Client: The target is a RelE/StbE family addiction module toxin from Spirosomataceae.

Target sequence: MRIYTRGTLRTFWDHHPDARPALEFWHDAVEKNSFQNPNEVIRFFKNADTVGNSRIVFNITHNKYRLIAKFEYERQLVFVRFIGSHKEYDKITDIKNI

Starting nanobody sequence: EVQLVESGGGLVQPGGSLTLSCAASGFTDDILAMAWYRQAPGKKRELVAGVYFNGIKFYMDSVKGRFTISRDNAKNSVYLQMNSLRAEDTAVYYCAAASSDEEKGLDLYWGQGTLVTVSS

Here is the predicted structure of the unmutated complex.
């Protein structure tokens, strides 16, 4: 699948270097695979959660960070919607529309 | 305890070959992928090759056709066959495993590294 954008992830891990290995793995895994539905994504990543409106939440780096991505399976596109600390994630009021 | 143990590093002449091995132990969940990274002095660690648990393999462009990654799922082991070695391949090579558990989420686990030196 194609990701929009790696630059968003790079900007984050430039300020949070401990997130870089897991986020690079996530980016490369999504890029190298052709997931067809949310169940395939969750089966691959194990501890990912669906949150509605084609969005999936990933726990990153010992539960320190949250990544939210929107998956468009027919187009094979993935949009990074949020990357931040667990504390910043908890402040999101309408997660399915972020 | 999670452990990754590398072996097979050493000194080799340009054009030579080496096989790196990595054995993983202590993982309670499935290993999502195993990979080789390398770090040359004064440079950032870079991904060399990897294999996902579904069998998909990937390589950095500069090693395609020279390096071959393989995985033995029964032994939780990964191997890197390095052929046609060049001086630019000189680095410490690290085995990595990607795993995810309910409490810690997605993370990478690293071996201690094995030195590969390509020199005349």
């Amino acid at each position: 699948m194609r990701i929009y954008t790696r630059g968003t992830l790079r900007t984050f891990w430039d300020h949070h270097p401990d997130a870089r290995p897991a986020l690079e793995f996530w980016h490369d895994a999504v890029e190298k695979n052709s997931f067809q539905n949310p169940n395939e994504v969750i089966r691959f990543f194990k501890n990912a959660d669906t949150v509605g409106n084609s969005r999936i939440v990933f726990n990153i780096t010992h539960n320190k960070y949250r990544l939210i991505a929107k998956f468009e399976y027919e187009r094979q596109l993935v949009f990074v919607r949020f990357i931040g600390s667990h504390k910043e994630y908890d402040k999101i009021t309408d997660i399915k529309n972020i | 305890e999670v452990q990754l143990v590398e072996s097979g590093g050493g000194l080799v002449q340009p054009g030579g070959s080496l096989t790196l091995s990595c054995a993983a132990s202590g993982f309670t969940d499935d290993i999502l992928a195993m990979a080789w990274y390398r770090q040359a002095p004064g440079k950032k660690r870079e991904l060399v090759a990897g294999v996902y648990f579904n069998g998909i393999k990937f390589y950095m462009d500069s090693v395609k056709g020279r390096f071959t990654i393989s995985r033995d799922n029964a032994k939780n082991s990964v191997y890197l066959q390095m052929n046609s070695l060049r001086a630019e391949d000189t680095a410490v090579y690290y085995c990595a495993a990607a795993s995810s558990d309910e409490e810690k989420g997605l993370d990478l686990y690293w071996g201690q590294g094995t030195l590969v030196t390509v020199s005349s």

Consultant: Every structure and binding outcome here is predicted, and none is measured.

Client: With each chain numbered sequentially, is the binder candidate G105L/L106V a predicted gain, loss or neutral change in binding?

Consultant: A large loss, so the starting design stays. In the binder's CDR3, Leu106 rests against target Phe25, Trp26, Phe45 and Ile60, while Gly105 grazes target Asn59. The candidate cannot be placed on the target with confidence, so its contacts are unknown. Shortening Leu106 or replacing the flexible glycine may spoil the loop's fit.

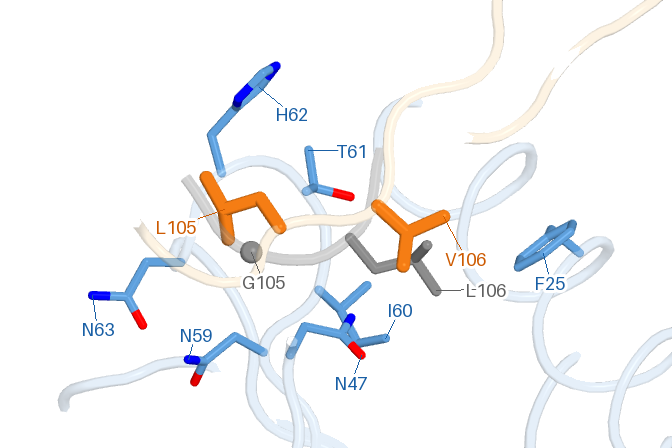
G105L/L106V near target Phe25, Asn59 and Ile60, with old side chains gray, new ones orange and target residues blue. Dashes in these pictures mark polar contacts in a single prediction; the discussion ignores those that don't recur across predictions.

Client: True or false: S100N/D107T changes predicted binding very little.

Consultant: False; it improves, and both CDR3 mutations carry forward. Asn100 keeps serine's backbone hydrogen bond to target Asn47, and its amide adds bonds to the target backbone at Phe45 and Asn47. Asp107 touches target Thr61 and bonds to His62; Thr107 instead lies against His62 and bonds to its backbone. The added bonds plausibly help, though neither mutation is tested alone.

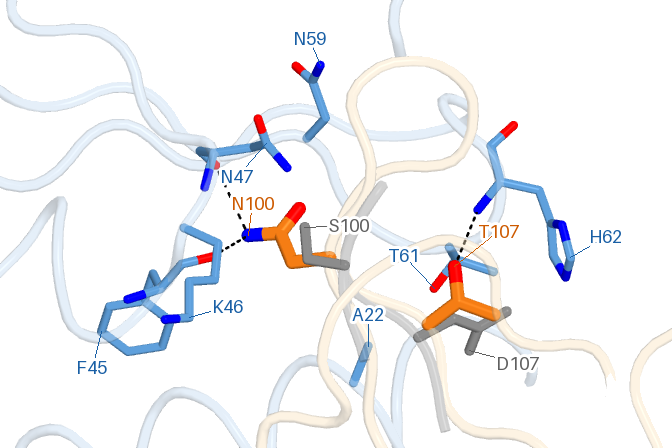
S100N/D107T beside target Phe45, Asn47, Thr61 and His62.

Client: Does Y52F/D101S hurt predicted binding?

Consultant: No, it helps, making this the best design so far. In CDR2, Phe52 keeps tyrosine's contacts with target Phe25, Ala29, Lys32 and Phe44 but drops a hydrogen bond to the Ala29 backbone. This largely nonpolar patch may prefer a ring without a hydroxyl. Binder position 101 only brushes target Asn47 either way. The CDR3 backbone also gains bonds to target Asn63, so the cause is uncertain.

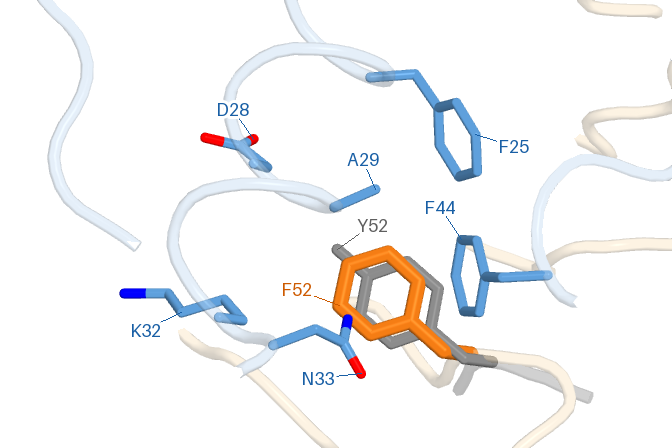
Y52F among target Phe25, Ala29, Lys32 and Phe44.

Client: Which is expected to bind more tightly, L32I/N100G or the best design so far?

Consultant: The best design so far, by a wide margin. In CDR1, Ile32 retains leucine's contacts with target Phe25 and Phe45 but trades Lys46 for Phe44. Binder Gly100 loses asparagine's hydrogen bonds to target Phe45 and Asn47, and some bonds to target Asn63 also disappear. A less anchored CDR3 may contribute.

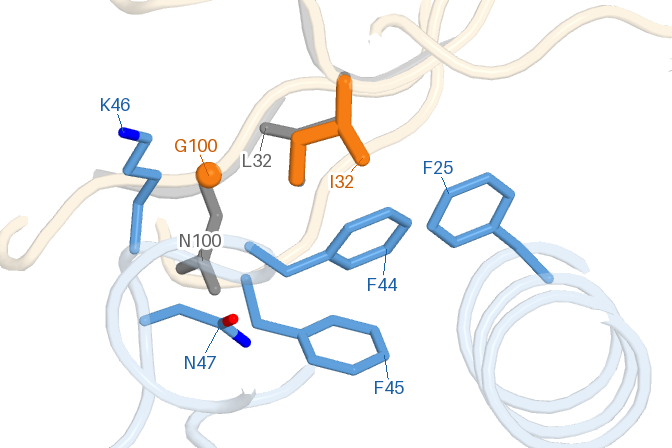
L32I/N100G near target Phe25, Phe44, Phe45, Lys46 and Asn47.

Client: Does L32P/K104R improve modelled binding over the best design so far?

Consultant: No, it declines sharply. Binder Leu32 sits against target Phe25, Phe45 and Lys46, whereas Pro32 hardly reaches that surface. In CDR3, Arg104 reproduces lysine's contacts with target His62 and Asn63. That makes proline, with its short reach and constrained backbone, the likelier cause.

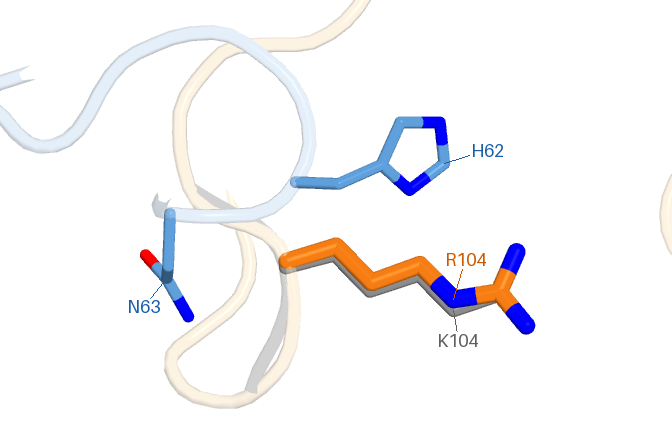
K104R beside target His62 and Asn63.

Client: Label F58Y/K104Y as a predicted gain, loss or neutral change.

Consultant: A gain, and both mutations are kept. In CDR2, Tyr58 meets target Lys32 as phenylalanine does. Binder Tyr104 preserves the contact with target His62 and the backbone bonds to His62 and Asn63. An aromatic ring may suit the histidine, but the unchanged contacts do not explain the gain.

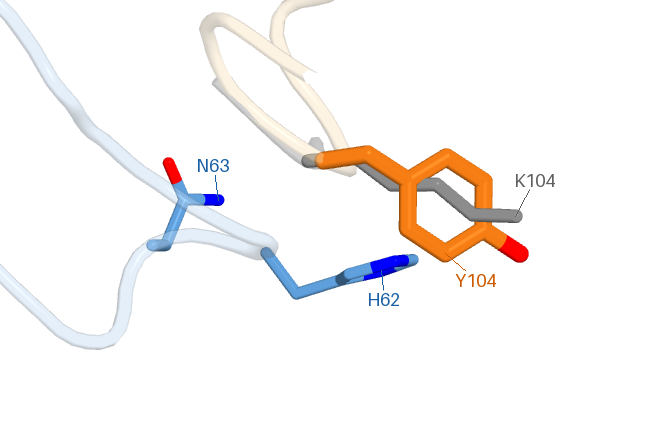
K104Y beside target His62 and Asn63.

Client: True or false: A33G/E102R makes little difference to computed binding.

Consultant: False; it improves, and this becomes the best design so far. In CDR1, Gly33 gives up the methyl group that touches target Phe25. In CDR3, Arg102 loses glutamate's backbone bond to target Asn63 and only skims the surface. Binder Phe52, however, now reaches target Asp28. Removing the methyl may let neighbors settle closer, though the charge reversal could also matter.

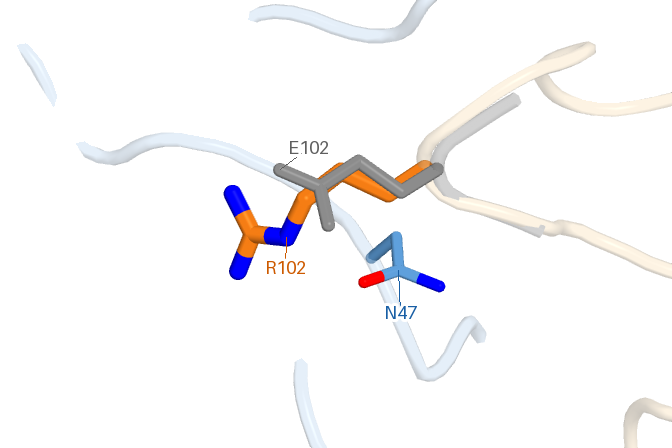
E102R near target Asn47.

Client: Is L106S/L108Y predicted to hurt binding?

Consultant: Yes, severely. Binder Leu106 nestles among target Ala22, Phe25, Trp26 and Ile60. Serine adds hydrogen bonds but abandons that hydrophobic packing, probably a costly trade. In CDR3, Tyr108 keeps leucine's contacts with target Pro21 and Phe25. Binder Asn100 also loses its bonds to target Asn47.

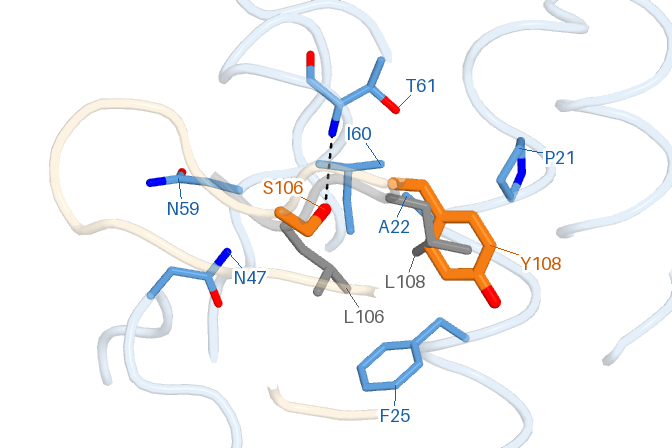
L106S/L108Y among target Pro21, Ala22, Phe25 and Ile60.

Client: Compare G33A/F52Y with the best design so far: which has tighter predicted binding?

Consultant: The best design so far. These reversions restore binder Ala33's contact with target Phe25 and binder Tyr52's bond to the target Ala29 backbone, while the contact with target Asp28 disappears. This suggests that Gly33, Phe52 or both benefit the binder, and that an extra hydrogen bond need not bring a gain.

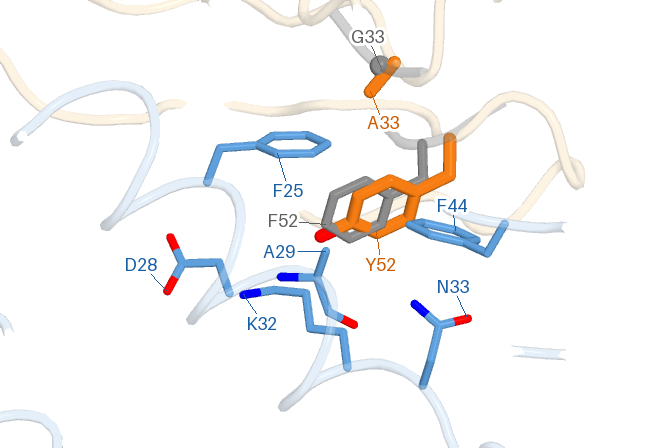
G33A/F52Y near target Phe25, Asp28 and Ala29.

Client: Does F52L/G105D improve predicted binding?

Consultant: No, it falls steeply. Binder Leu52 lacks the ring's contacts with target Asp28 and Lys32. Binder Asp105 touches target Asn59 but loses glycine's backbone bond to Asn63, and other CDR3 bonds to target Asn47 and Asn63 vanish. Both reduced packing and a disturbed loop could contribute.

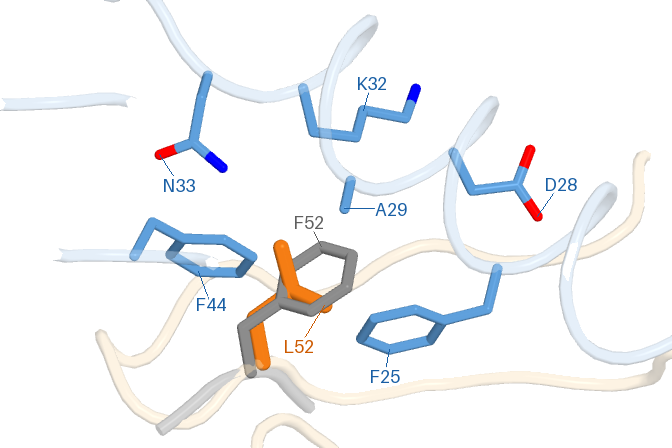
F52L among target Phe25, Asp28, Lys32 and Phe44.

Client: Is G33Y/L106Y a gain, a loss or neutral for modelled binding?

Consultant: A large loss. Binder Gly33 lies just off target Phe25, and binder Leu106 occupies the hydrophobic patch that includes it. No reliable arrangement emerges for this candidate, so crowding by the bulky tyrosines is only a guess.

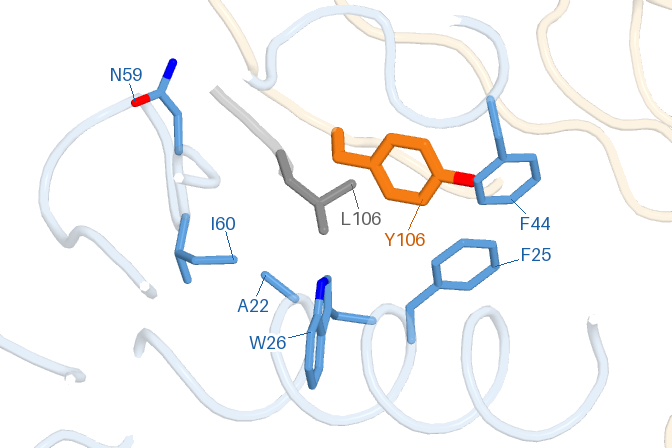
L106Y near target Ala22, Phe25, Trp26 and Ile60.

Client: True or false: Y104R/L106F leaves predicted binding about the same.

Consultant: False; it deteriorates greatly. Binder Arg104 keeps the backbone bonds but loses tyrosine's packing against target His62. Binder Phe106 touches the same residues as leucine, though its larger, flat ring may fit them less well. Either mutation could be responsible.

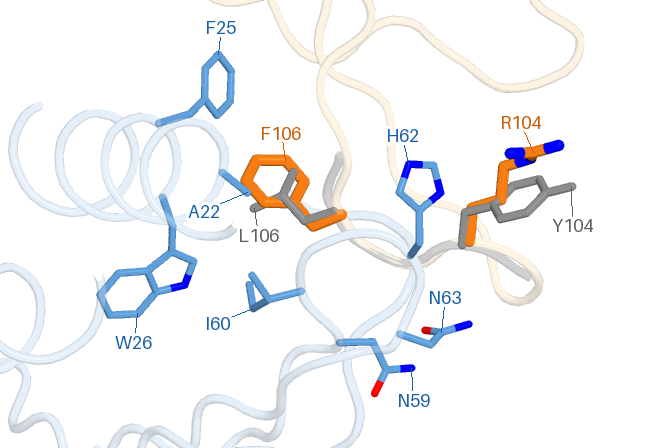
Y104R/L106F beside target Phe25, Trp26, Ile60 and His62.

Client: Does A98I/S101N hurt computed binding?

Consultant: Yes, it does. In CDR3, Ile98 contacts target Phe25 as alanine does, and position 101 still barely meets target Asn47. However, binder Leu108 shifts from target Phe25 to Ala22, and binder Asp30 loses its salt bridge to target Lys46. The larger isoleucine may push the surfaces out of alignment.

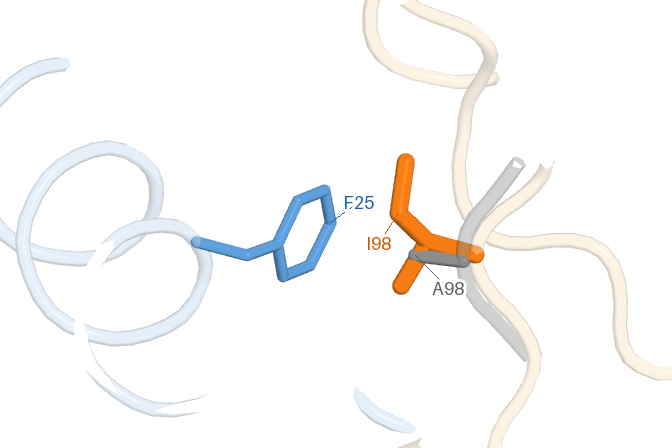
A98I beside target Phe25.

Client: Which is predicted to bind more tightly, G33Y/F52Y or the best design so far?

Consultant: The best design so far, by a long way. Unlike glycine, binder Tyr33 presses against target Phe25. Binder Tyr52 loses contact with target Asp28, and neighboring Phe53 leaves target Phe44. Bulk at position 33 may displace CDR2, and a new salt bridge from binder Arg102 to target Asp49 evidently does not compensate.

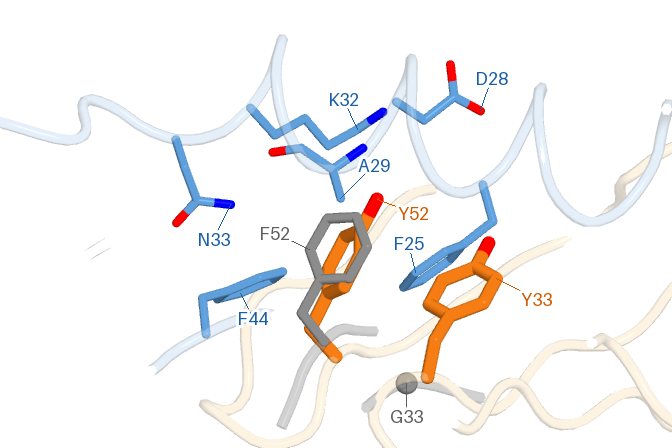
G33Y/F52Y among target Phe25, Asp28 and Phe44.

Client: Is predicted binding improved with D30E/G33V?

Consultant: No, it is far worse. In CDR1, Glu30 preserves aspartate's salt bridge to target Lys46, while Val33 adds contact with target Phe25. Crowding by the branched valine seems plausible, but the longer acidic side chain may carry a cost too.

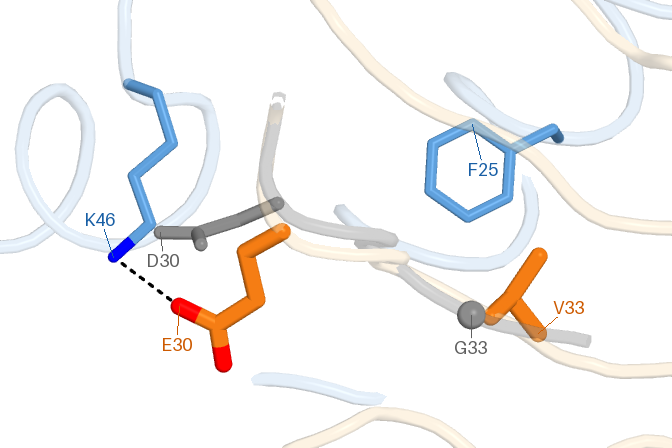
D30E/G33V near target Phe25 and Lys46.

Client: Label the predicted effect of D30E/G33N as gain, loss or neutral.

Consultant: A large loss. Binder Glu30 again pairs with target Lys46, binder Asn33 leans on target Phe25, and binder Arg102 gains a salt bridge to target Asp49. Polar and nonpolar replacements for Gly33 both accompany losses, which points to size, although D30E is never tested alone.

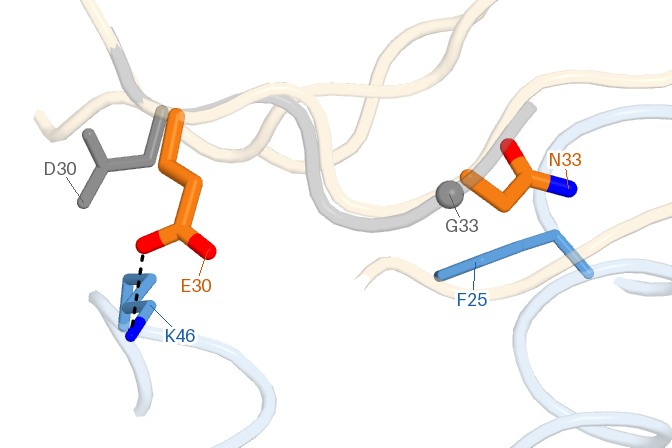
D30E/G33N near target Phe25 and Lys46.

Client: Which design is best overall?

Consultant: The one carrying A33G/Y52F/F58Y/S100N/D101S/E102R/K104Y/D107T. It is predicted to bind far better than the starting nanobody, with a confidently modelled interface.

Final sequence: EVQLVESGGGLVQPGGSLTLSCAASGFTDDILGMAWYRQAPGKKRELVAGVFFNGIKYYMDSVKGRFTISRDNAKNSVYLQMNSLRAEDTAVYYCAAASNSREYGLTLYWGQGTLVTVSS

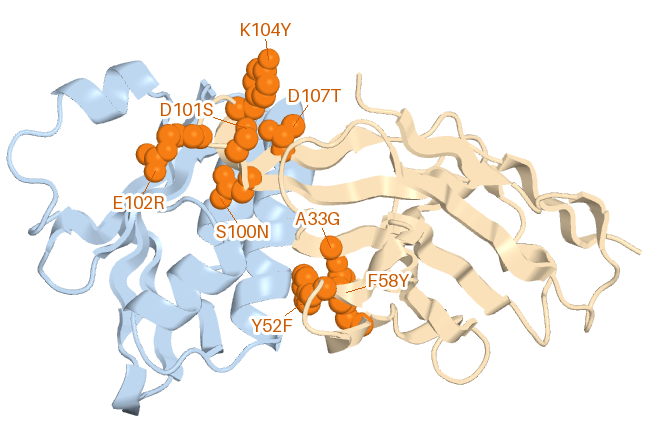
The final complex, with the target pale blue, the binder pale orange and side chains that differ from the start as orange spheres.

Client: What does this target want from a binder?

Consultant: The predictions favor a closely fitted hydrophobic surface around target Phe25, supplied by binder Leu32, Phe52, Ala98, Leu106 and Leu108. Leucine looks particularly suitable at 106, where it also reaches target Ala22, Trp26 and Ile60. Phenylalanine is favored at 52, and little bulk at 33 and 98, with glycine and alanine respectively.

Around that core, they favor polar anchors. Binder Asp30 pairs with target Lys46, binder Asn100 bonds to the target backbone at Phe45 and Asn47, and the CDR3 backbone bonds along target Asn59, Thr61, His62 and Asn63. Binder Tyr104 and Thr107 rest against target His62, with a flexible glycine retained at 105.

They argue against enlarging binder positions 33, 98 or 105, replacing Leu106, putting proline at 32, or removing the ring at 52 or the amide at 100. Because the mutations come in pairs, each of these preferences is an inference. Overall, preserving the fit around target Phe25 appears to matter more than adding contacts.